The target is a DUF402 domain-containing protein from Streptomyces: MAVAVTVLHRHWPDAPADGVRIGDVLMCDVDYPRHAGIRRYFWLLTYGVQLVYEPFGWAHDWYVDIVSFQRGRIDGIESITVHDRELDVVVEGHGPTYRLIDMDELADALERGKLTPAEAARALRDAQGFLEAFLHRGAPFPPPQLEQWFDAGHDYPALPDVRPRSRPC

The starting design is a 79-residue helical minibinder: MSKEEMEIFLRLFKAFKLEAKEIVETDKNKYEAKKDLKRLFFRYISRFKDASPSADPAAERKFERVVDRYIRRLLRKLK

Co-folded model of the target and the binder:
Amino acid sequence: MAVAVTVLHRHWPDAPADGVRIGDVLMCDVDYPRHAGIRRYFWLLTYGVQLVYEPFGWAHDWYVDIVSFQRGRIDGIESITVHDRELDVVVEGHGPTYRLIDMDELADALERGKLTPAEAARALRDAQGFLEAFLHRGAPFPPPQLEQWFDAGHDYPALPDVRPRSRPC
Amino acid sequence: MSKEEMEIFLRLFKAFKLEAKEIVETDKNKYEAKKDLKRLFFRYISRFKDASPSADPAAERKFERVVDRYIRRLLRKLK
């Protein structure tokens, strides 16, 4: 069952966005007119990750952010605030090849007090859990939980239609 | 590096620079620009690999270094 969610991210330039949650998958479309359209954000709430899909860009790779979630309610609607944790994973195509990056930025954030030791430790655990579940065991990528948001049968959902088009895709 | 590889290198780096400047020139906060530049970096590394599948690892590393250096220069200007 789809649930409406107000999505907050402290660094987004616009007001809170309207998202949709089905189980542990949160999805939100954000319009970036200067970047030729809509960007689709996915969050796996169980795994503490954000995956960004850019259907109008050339996207052989998946950029994954390690994030944390703060849940609440705003005007009777579920709210989820997303906090970036300075650790990212870049997945080549369908995997299993990946690069874990920004460990130095995580370390710097910890040393400067921008992240608590508990927050940094959780980010590392979430990264390990994500890597084990989706990359170290030869599982298909992107995570199968995302399939309901794309056409079935595609080997790689590189360019699904995010919005109505006046011309062929 | 072959002549074909050099032409691909220069074409993709020129395209990368134009998109990177667009990202920086939009009225986004520094955090958003930084994330978009990181995504752009990896997109162009992937494009180089796709356009030159037989390129030796040295050419790929050089392209990566050149793109990374440019991003670091842009990010210093945002501070």
């Amino acid at each position: 069952m789809a649930v409406a969610v107000t999505v907050l991210h402290r660094h987004w330039p616009d007001a809170p966005a309207d998202g949709v949650r089905i189980g542990d998958v949160l999805m939100c479309d954000v319009d970036y007119p200067r970047h030729a359209g809509i960007r689709r954000y996915f969050w796996l709430l169980t795994y503490g990750v954000q995956l960004v899909y850019e259907p109008f860009g050339w996207a052989h790779d998946w950029y994954v952010d390690i994030v944390s979630f703060q849940r609440g309610r705003i005007d009777g609607i579920e709210s989820i605030t997303v906090h970036d944790r300075e650790l990212d994973v870049v997945v080549e195509g369908h995997g299993p090849t990946y690069r874990l990056i920004d460990m130095d930025e995580l370390a710097d954030a910890l040393e400067r007090g921008k992240l608590t030791p508990a927050e940094a430790a959780r980010a590392l655990r979430d990264a390990q859990g994500f890597l084990e579940a989706f990359l170290h065991r030869g599982a298909p990528f992107p995570p199968p939980q995302l399939e309901q948001w794309f056409d079935a049968g595609h080997d790689y959902p590189a360019l699904p239609d995010v919005r109505p088009r006046s011309r062929p895709c | 590096m072959s002549k074909e590889e050099m032409e691909i290198f220069l074409r993709l780096f020129k395209a990368f620079k134009l998109e990177a400047k667009e990202i920086v020139e939009t009225d986004k906060n520094k955090y958003e620009a930084k994330k978009d530049l990181k995504r752009l970096f990896f997109r162009y590394i992937s494009r180089f690999k796709d356009a030159s599948p037989s390129a030796d690892p040295a050419a790929e590393r050089k392209f990566e270094r050149v793109v990374d250096r440019y991003i670091r220069r842009l990010l210093r200007k945002l501070k």

The site is a stretch of target strands and loops where acidic residues, including D65, D84 and D88, lie alongside a hydrophobic patch of V52, Y63, V90 and I101. The binder meets it mainly through helix 2. All structures and outcomes here are computed, with no experiment behind them. Each variant is made from, and compared with, the best design so far, called the reference.

Problem: Up, down or flat: binding after R to Y at position 39?

Solution: Down, by prediction. Binder R39, in helix 2, rests against target V52 and Y63, close to the like charge of the target's own R39. Tyrosine would remove that repulsion, but the variant cannot be placed reliably, so the cause is unclear.

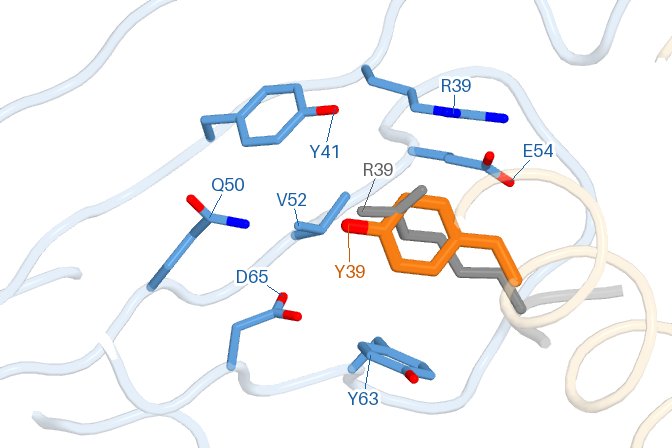
R to Y at binder position 39, with the old side chain gray, the new one orange and target residues, including R39, V52 and Y63, blue. The close-ups each come from a single predicted structure, whose polar contacts are dashed; the discussion ignores those that don't recur across predictions.

Problem: Should a variant with E to D at position 22, K to R at position 35 and R to A at position 39 bind worse than the reference?

Solution: Yes, it is predicted to bind far worse. Binder E22 pairs with target R34, binder K35 with target D65, D84 and D88, and binder R39 touches the hydrophobic patch. No dependable binding arrangement emerges, and the blame cannot be divided among the substitutions.

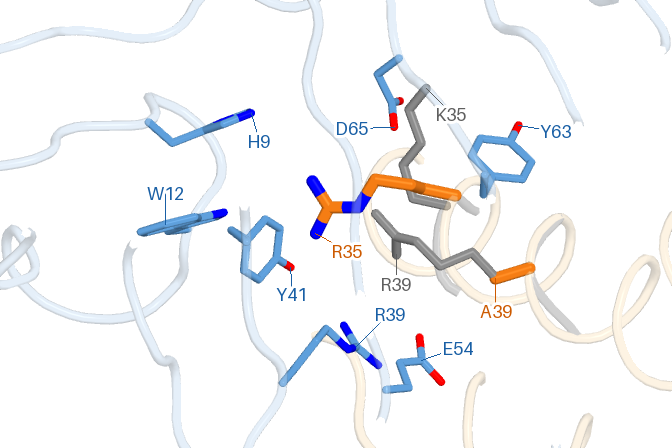
K to R at position 35 and R to A at position 39, overlaid on the reference pose near target R39, Y63 and D65.

Problem: Would E to K at position 22 leave the binder binding any differently?

Solution: No, essentially no differently in the model. Binder E22, in helix 1, forms a salt bridge with target R34, which the lysine only grazes. That bridge seems dispensable, and the reference stays.

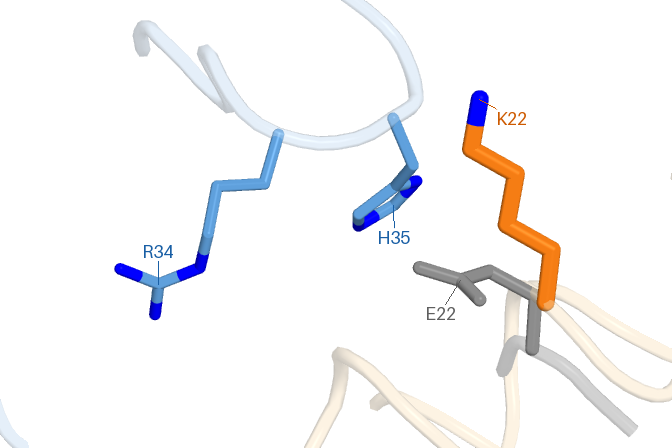
E to K at position 22, beside target R34 and H35.

Problem: Is K to E at position 38 a gain or a loss for binding?

Solution: A large predicted loss. Binder K38 lies against target Y63 and forms salt bridges with target D102 and E105. Glutamate probably turns that attraction into repulsion, and the variant finds no convincing fit.

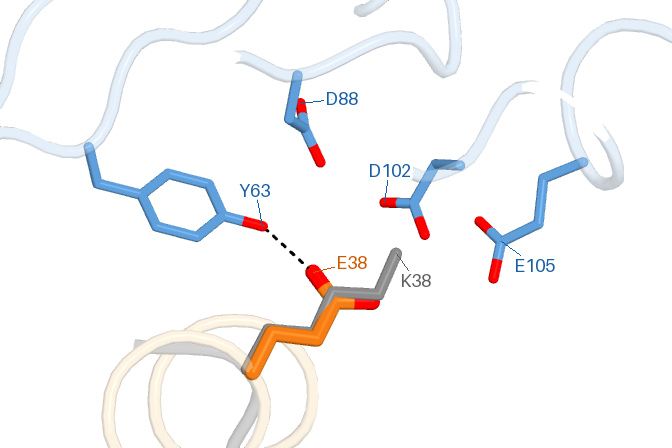
K to E at position 38, near target Y63, D102 and E105.

Problem: Does binding go up, go down or stay flat after D to L at position 36?

Solution: Down, as computed. Binder D36 pairs with target R39. The variant's placement is uncertain, but leucine would plausibly leave that arginine without a polar partner.

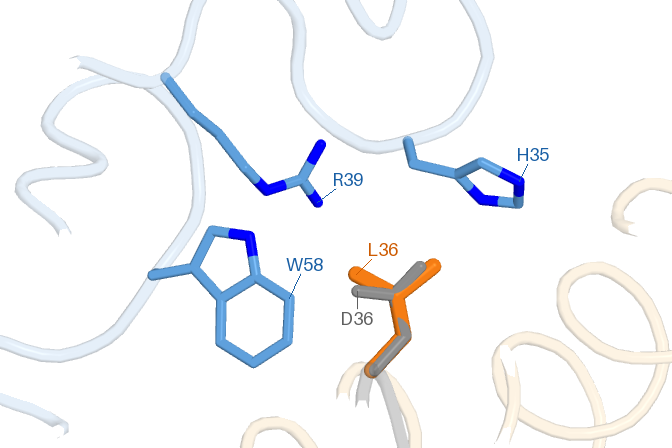
D to L at position 36, with target H35, R39 and W58.

Problem: Should we expect worse binding from N to D at position 29, Y to F at position 31 and D to N at position 36?

Solution: No, predicted binding is far better, and this becomes the reference. In the loop before helix 2, binder N29 hydrogen-bonds to the backbone of target H11, while D29 both bonds to and nestles against that residue. Binder F31 keeps the tyrosine's packing against target H11 and D84 but drops its hydrogen bond to D84. Binder N36 holds target R39 by a hydrogen bond in place of a salt bridge. Elsewhere, binder E22 loses its bridge to target R34. This variant alone cannot show which substitution matters most.

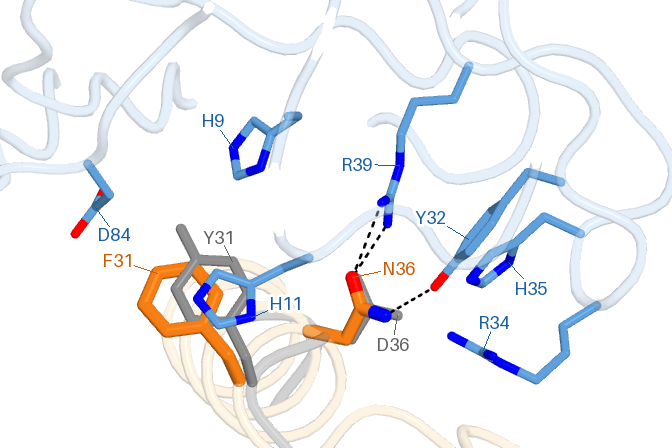
Y to F at position 31 and D to N at position 36, with target H11, R39 and D84.

Problem: Would K to R at position 49 make any difference to binding?

Solution: Yes, modelled binding is stronger, and the substitution is carried forward. Binder K49, in helix 2, bridges to target E92. Arginine keeps that bridge, lies against E92 and also pairs with target D61, probably because its broad charged tip can span both acids.

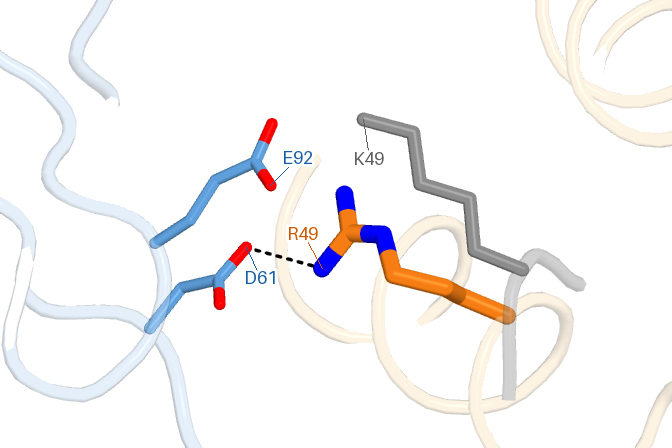
K to R at position 49, with target D61 and E92.

Problem: Is it a gain or a loss to combine D to S at position 27, K to L at position 35 and S to Y at position 46?

Solution: A large loss, by prediction, with no trustworthy pose. In the reference, the binder's loop residue D27 hydrogen-bonds to target H35, and binder S46 touches target D61. Removing binder K35 from its acidic partners is a likely culprit, though it is not tested alone here.

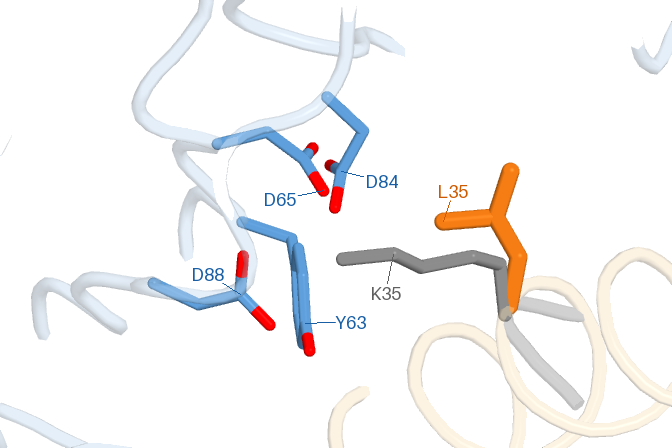
K to L at position 35, overlaid on the reference pose near target D65, D84 and D88.

Problem: Up, down or flat after F to N at position 31, E to D at position 32 and R to D at position 49?

Solution: Far down in the prediction, and the complex is unresolved. Binder F31 and E32 both lean on target H11, with E32 also touching target W12. Smaller side chains may lose that packing, while binder D49 would face the acidic target D61 and E92. Any of these could contribute.

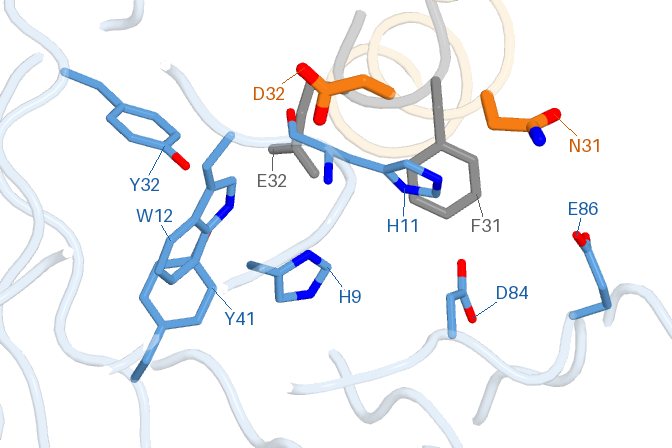
F to N at position 31 and E to D at position 32, near target H11, W12 and D84.

Problem: Should the variant with F to Y at position 31 bind worse than the reference?

Solution: Yes, it is expected to bind worse. Both rings sit against target H11 and D84, and tyrosine adds hydrogen bonds to target D84 and E86, so the contacts do not explain the decline. One possibility is that stripping water from these polar groups costs more than the bonds return.

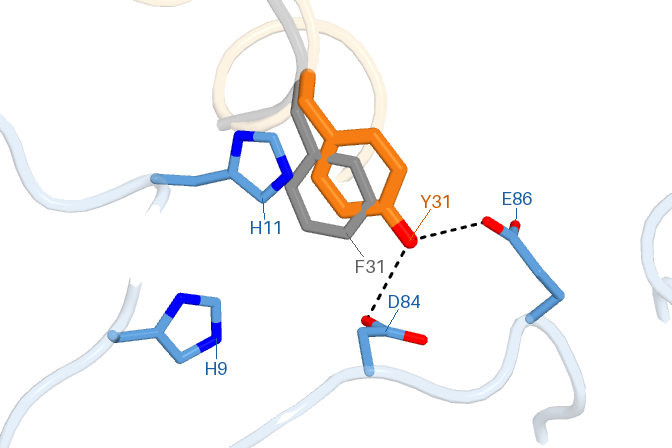
F to Y at position 31, with target H11, D84 and E86.

Problem: Would K to R at position 35, on its own, change binding?

Solution: Yes, predicted binding is far weaker. Arginine keeps the charge that binder K35 offers target D65, D84 and D88, yet yields no credible complex. This cluster seems to need lysine's compact tip as well as its charge.

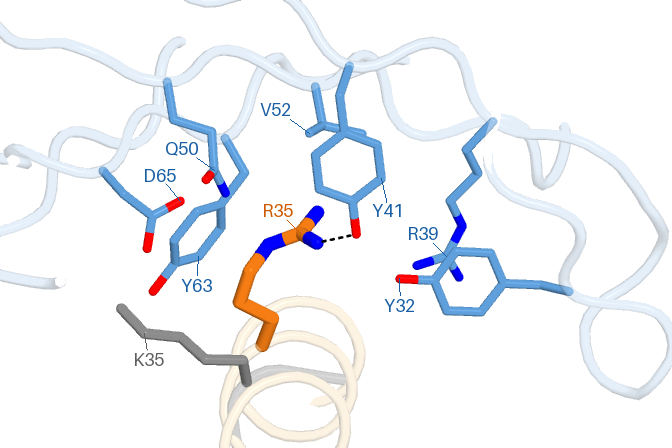
K to R at position 35, with target Y41, Q50, Y63 and D65.

Problem: On the present reference, is R to Y at position 39 a gain or a loss?

Solution: A predicted gain, and the variant becomes the reference. Binder R39 here bridges to target D65 but still sits near target R39. Tyrosine keeps the contacts with target V52 and Y63, lies against target R39 and hydrogen-bonds to target Q50 and D65. Nearby, binder E32 shifts from target H11 and W12 to target Y32, and binder D27 settles against target H35. The same substitution fares worse in the starting design, so its benefit apparently depends on the substitutions adopted since.

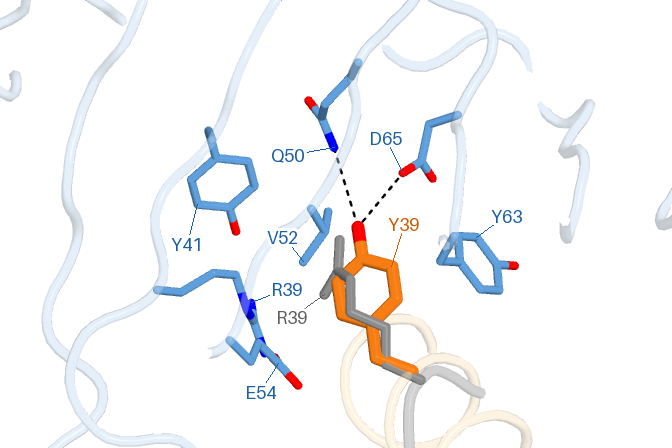
R to Y at binder position 39, with target R39, Q50, V52, Y63 and D65.

Problem: Up, down or flat: binding after R to K at position 43?

Solution: Far down, as modelled. Binder R43, in helix 2, forms a salt bridge with target E54. Lysine may lack the reach or hydrogen-bonding geometry to replace it, though there is no reliable structure to confirm that.

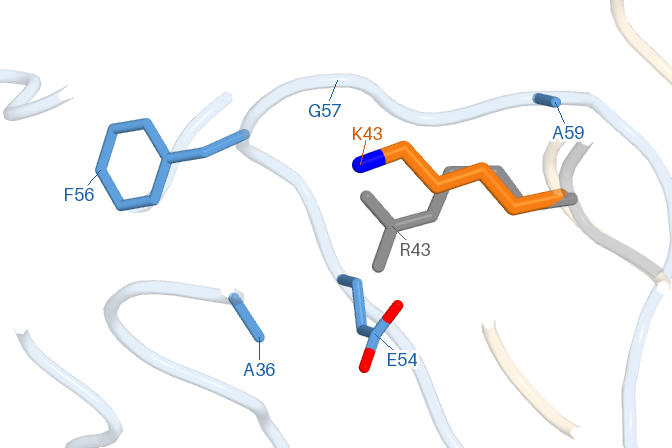
R to K at position 43, overlaid on the reference pose near target E54 and G57.

Problem: Should N to W at position 36 make binding worse?

Solution: Yes, far worse by prediction. Binder N36 fits against target H35 and hydrogen-bonds to target R39. Tryptophan, like leucine earlier, leaves the docking uncertain, which suggests this spot suits a small polar side chain.

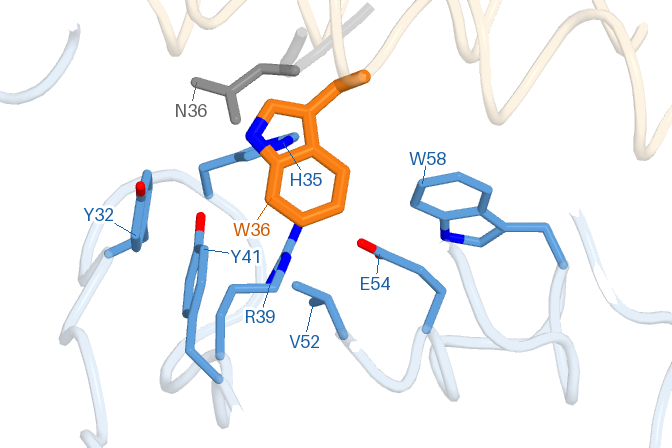
N to W at position 36, with target H35, R39 and W58.

Problem: Would the binder bind any differently with D to N at position 29?

Solution: Yes, more weakly in the model. Binder D29 holds target H11, whereas asparagine touches target P13. Binder K35 gains contact with target H11, but binder F31 loses its packing against target H11 and D84, as does binder D27 against target H35. Aspartate appears to help position this whole stretch.

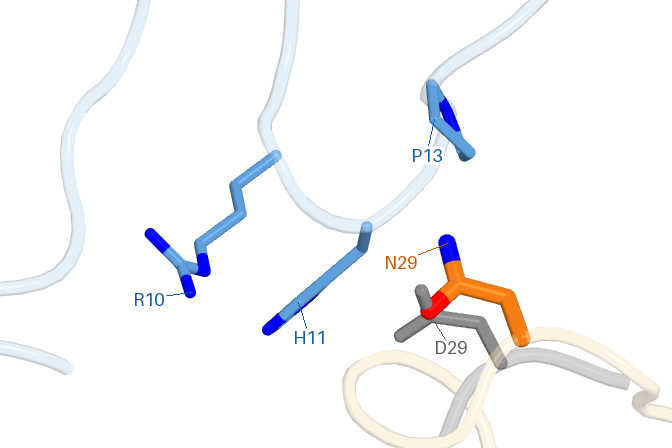
D to N at position 29, with target R10, H11 and P13.

Problem: Is F to Y at position 42 a gain or a loss?

Solution: Seemingly neither: the prediction is a wash, and the reference stays. Binder F42 sits against target Y63, V90, R99 and I101. Tyrosine keeps all but the R99 contact, so the ring probably supplies what this patch needs.

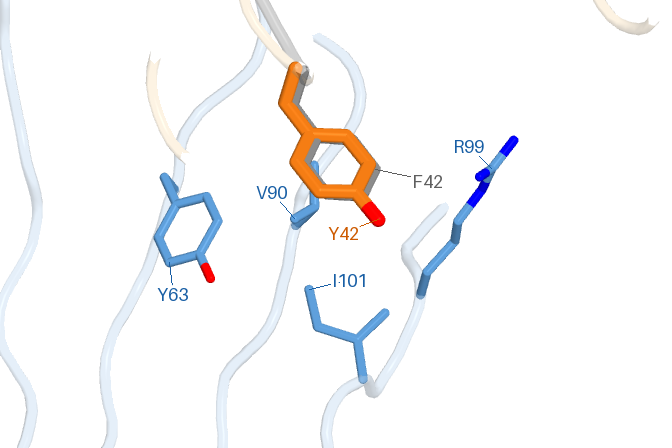
F to Y at position 42, with target Y63, V90, R99 and I101.

The best design overall is: MSKEEMEIFLRLFKAFKLEAKEIVETDKDKFEAKKNLKYLFFRYISRFRDASPSADPAAERKFERVVDRYIRRLLRKLK

It carries N to D at position 29, Y to F at position 31, D to N at position 36, R to Y at position 39 and K to R at position 49. Its interface is confidently modelled, and it is predicted to bind far better than the start.

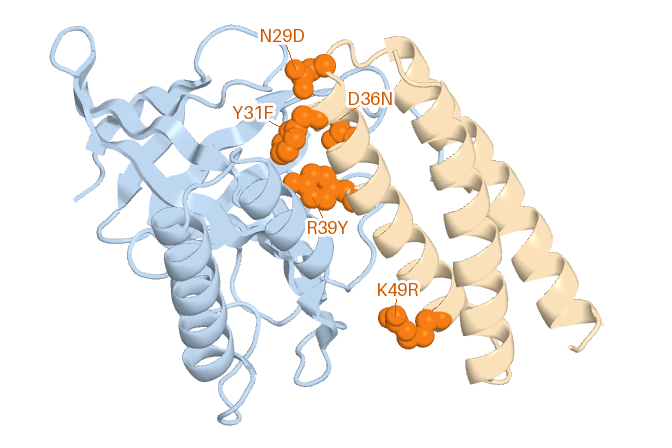
The final complex, with the target pale blue, the binder pale orange and side chains that differ from the start as orange spheres.

For this target, the predictions favor a helix that presents specific positive side chains to the target's acids: binder K35 to D65, D84 and D88, binder K38 to D102 and E105, binder R43 to E54, and binder R49 to D61 and E92. They favor aromatic rings over the hydrophobic patch, with F or Y at binder position 42 and, once the other substitutions are in place, Y at 39. Binder D29 and F31 suit the region around target H11, and a small polar residue at binder position 36 suits target R39.

They argue against reversing the charge at binder position 38, putting a large hydrophobic residue at 36, or adding a hydroxyl at 31. They also warn against treating lysine and arginine as interchangeable, since position 35 prefers lysine while 43 and 49 prefer arginine.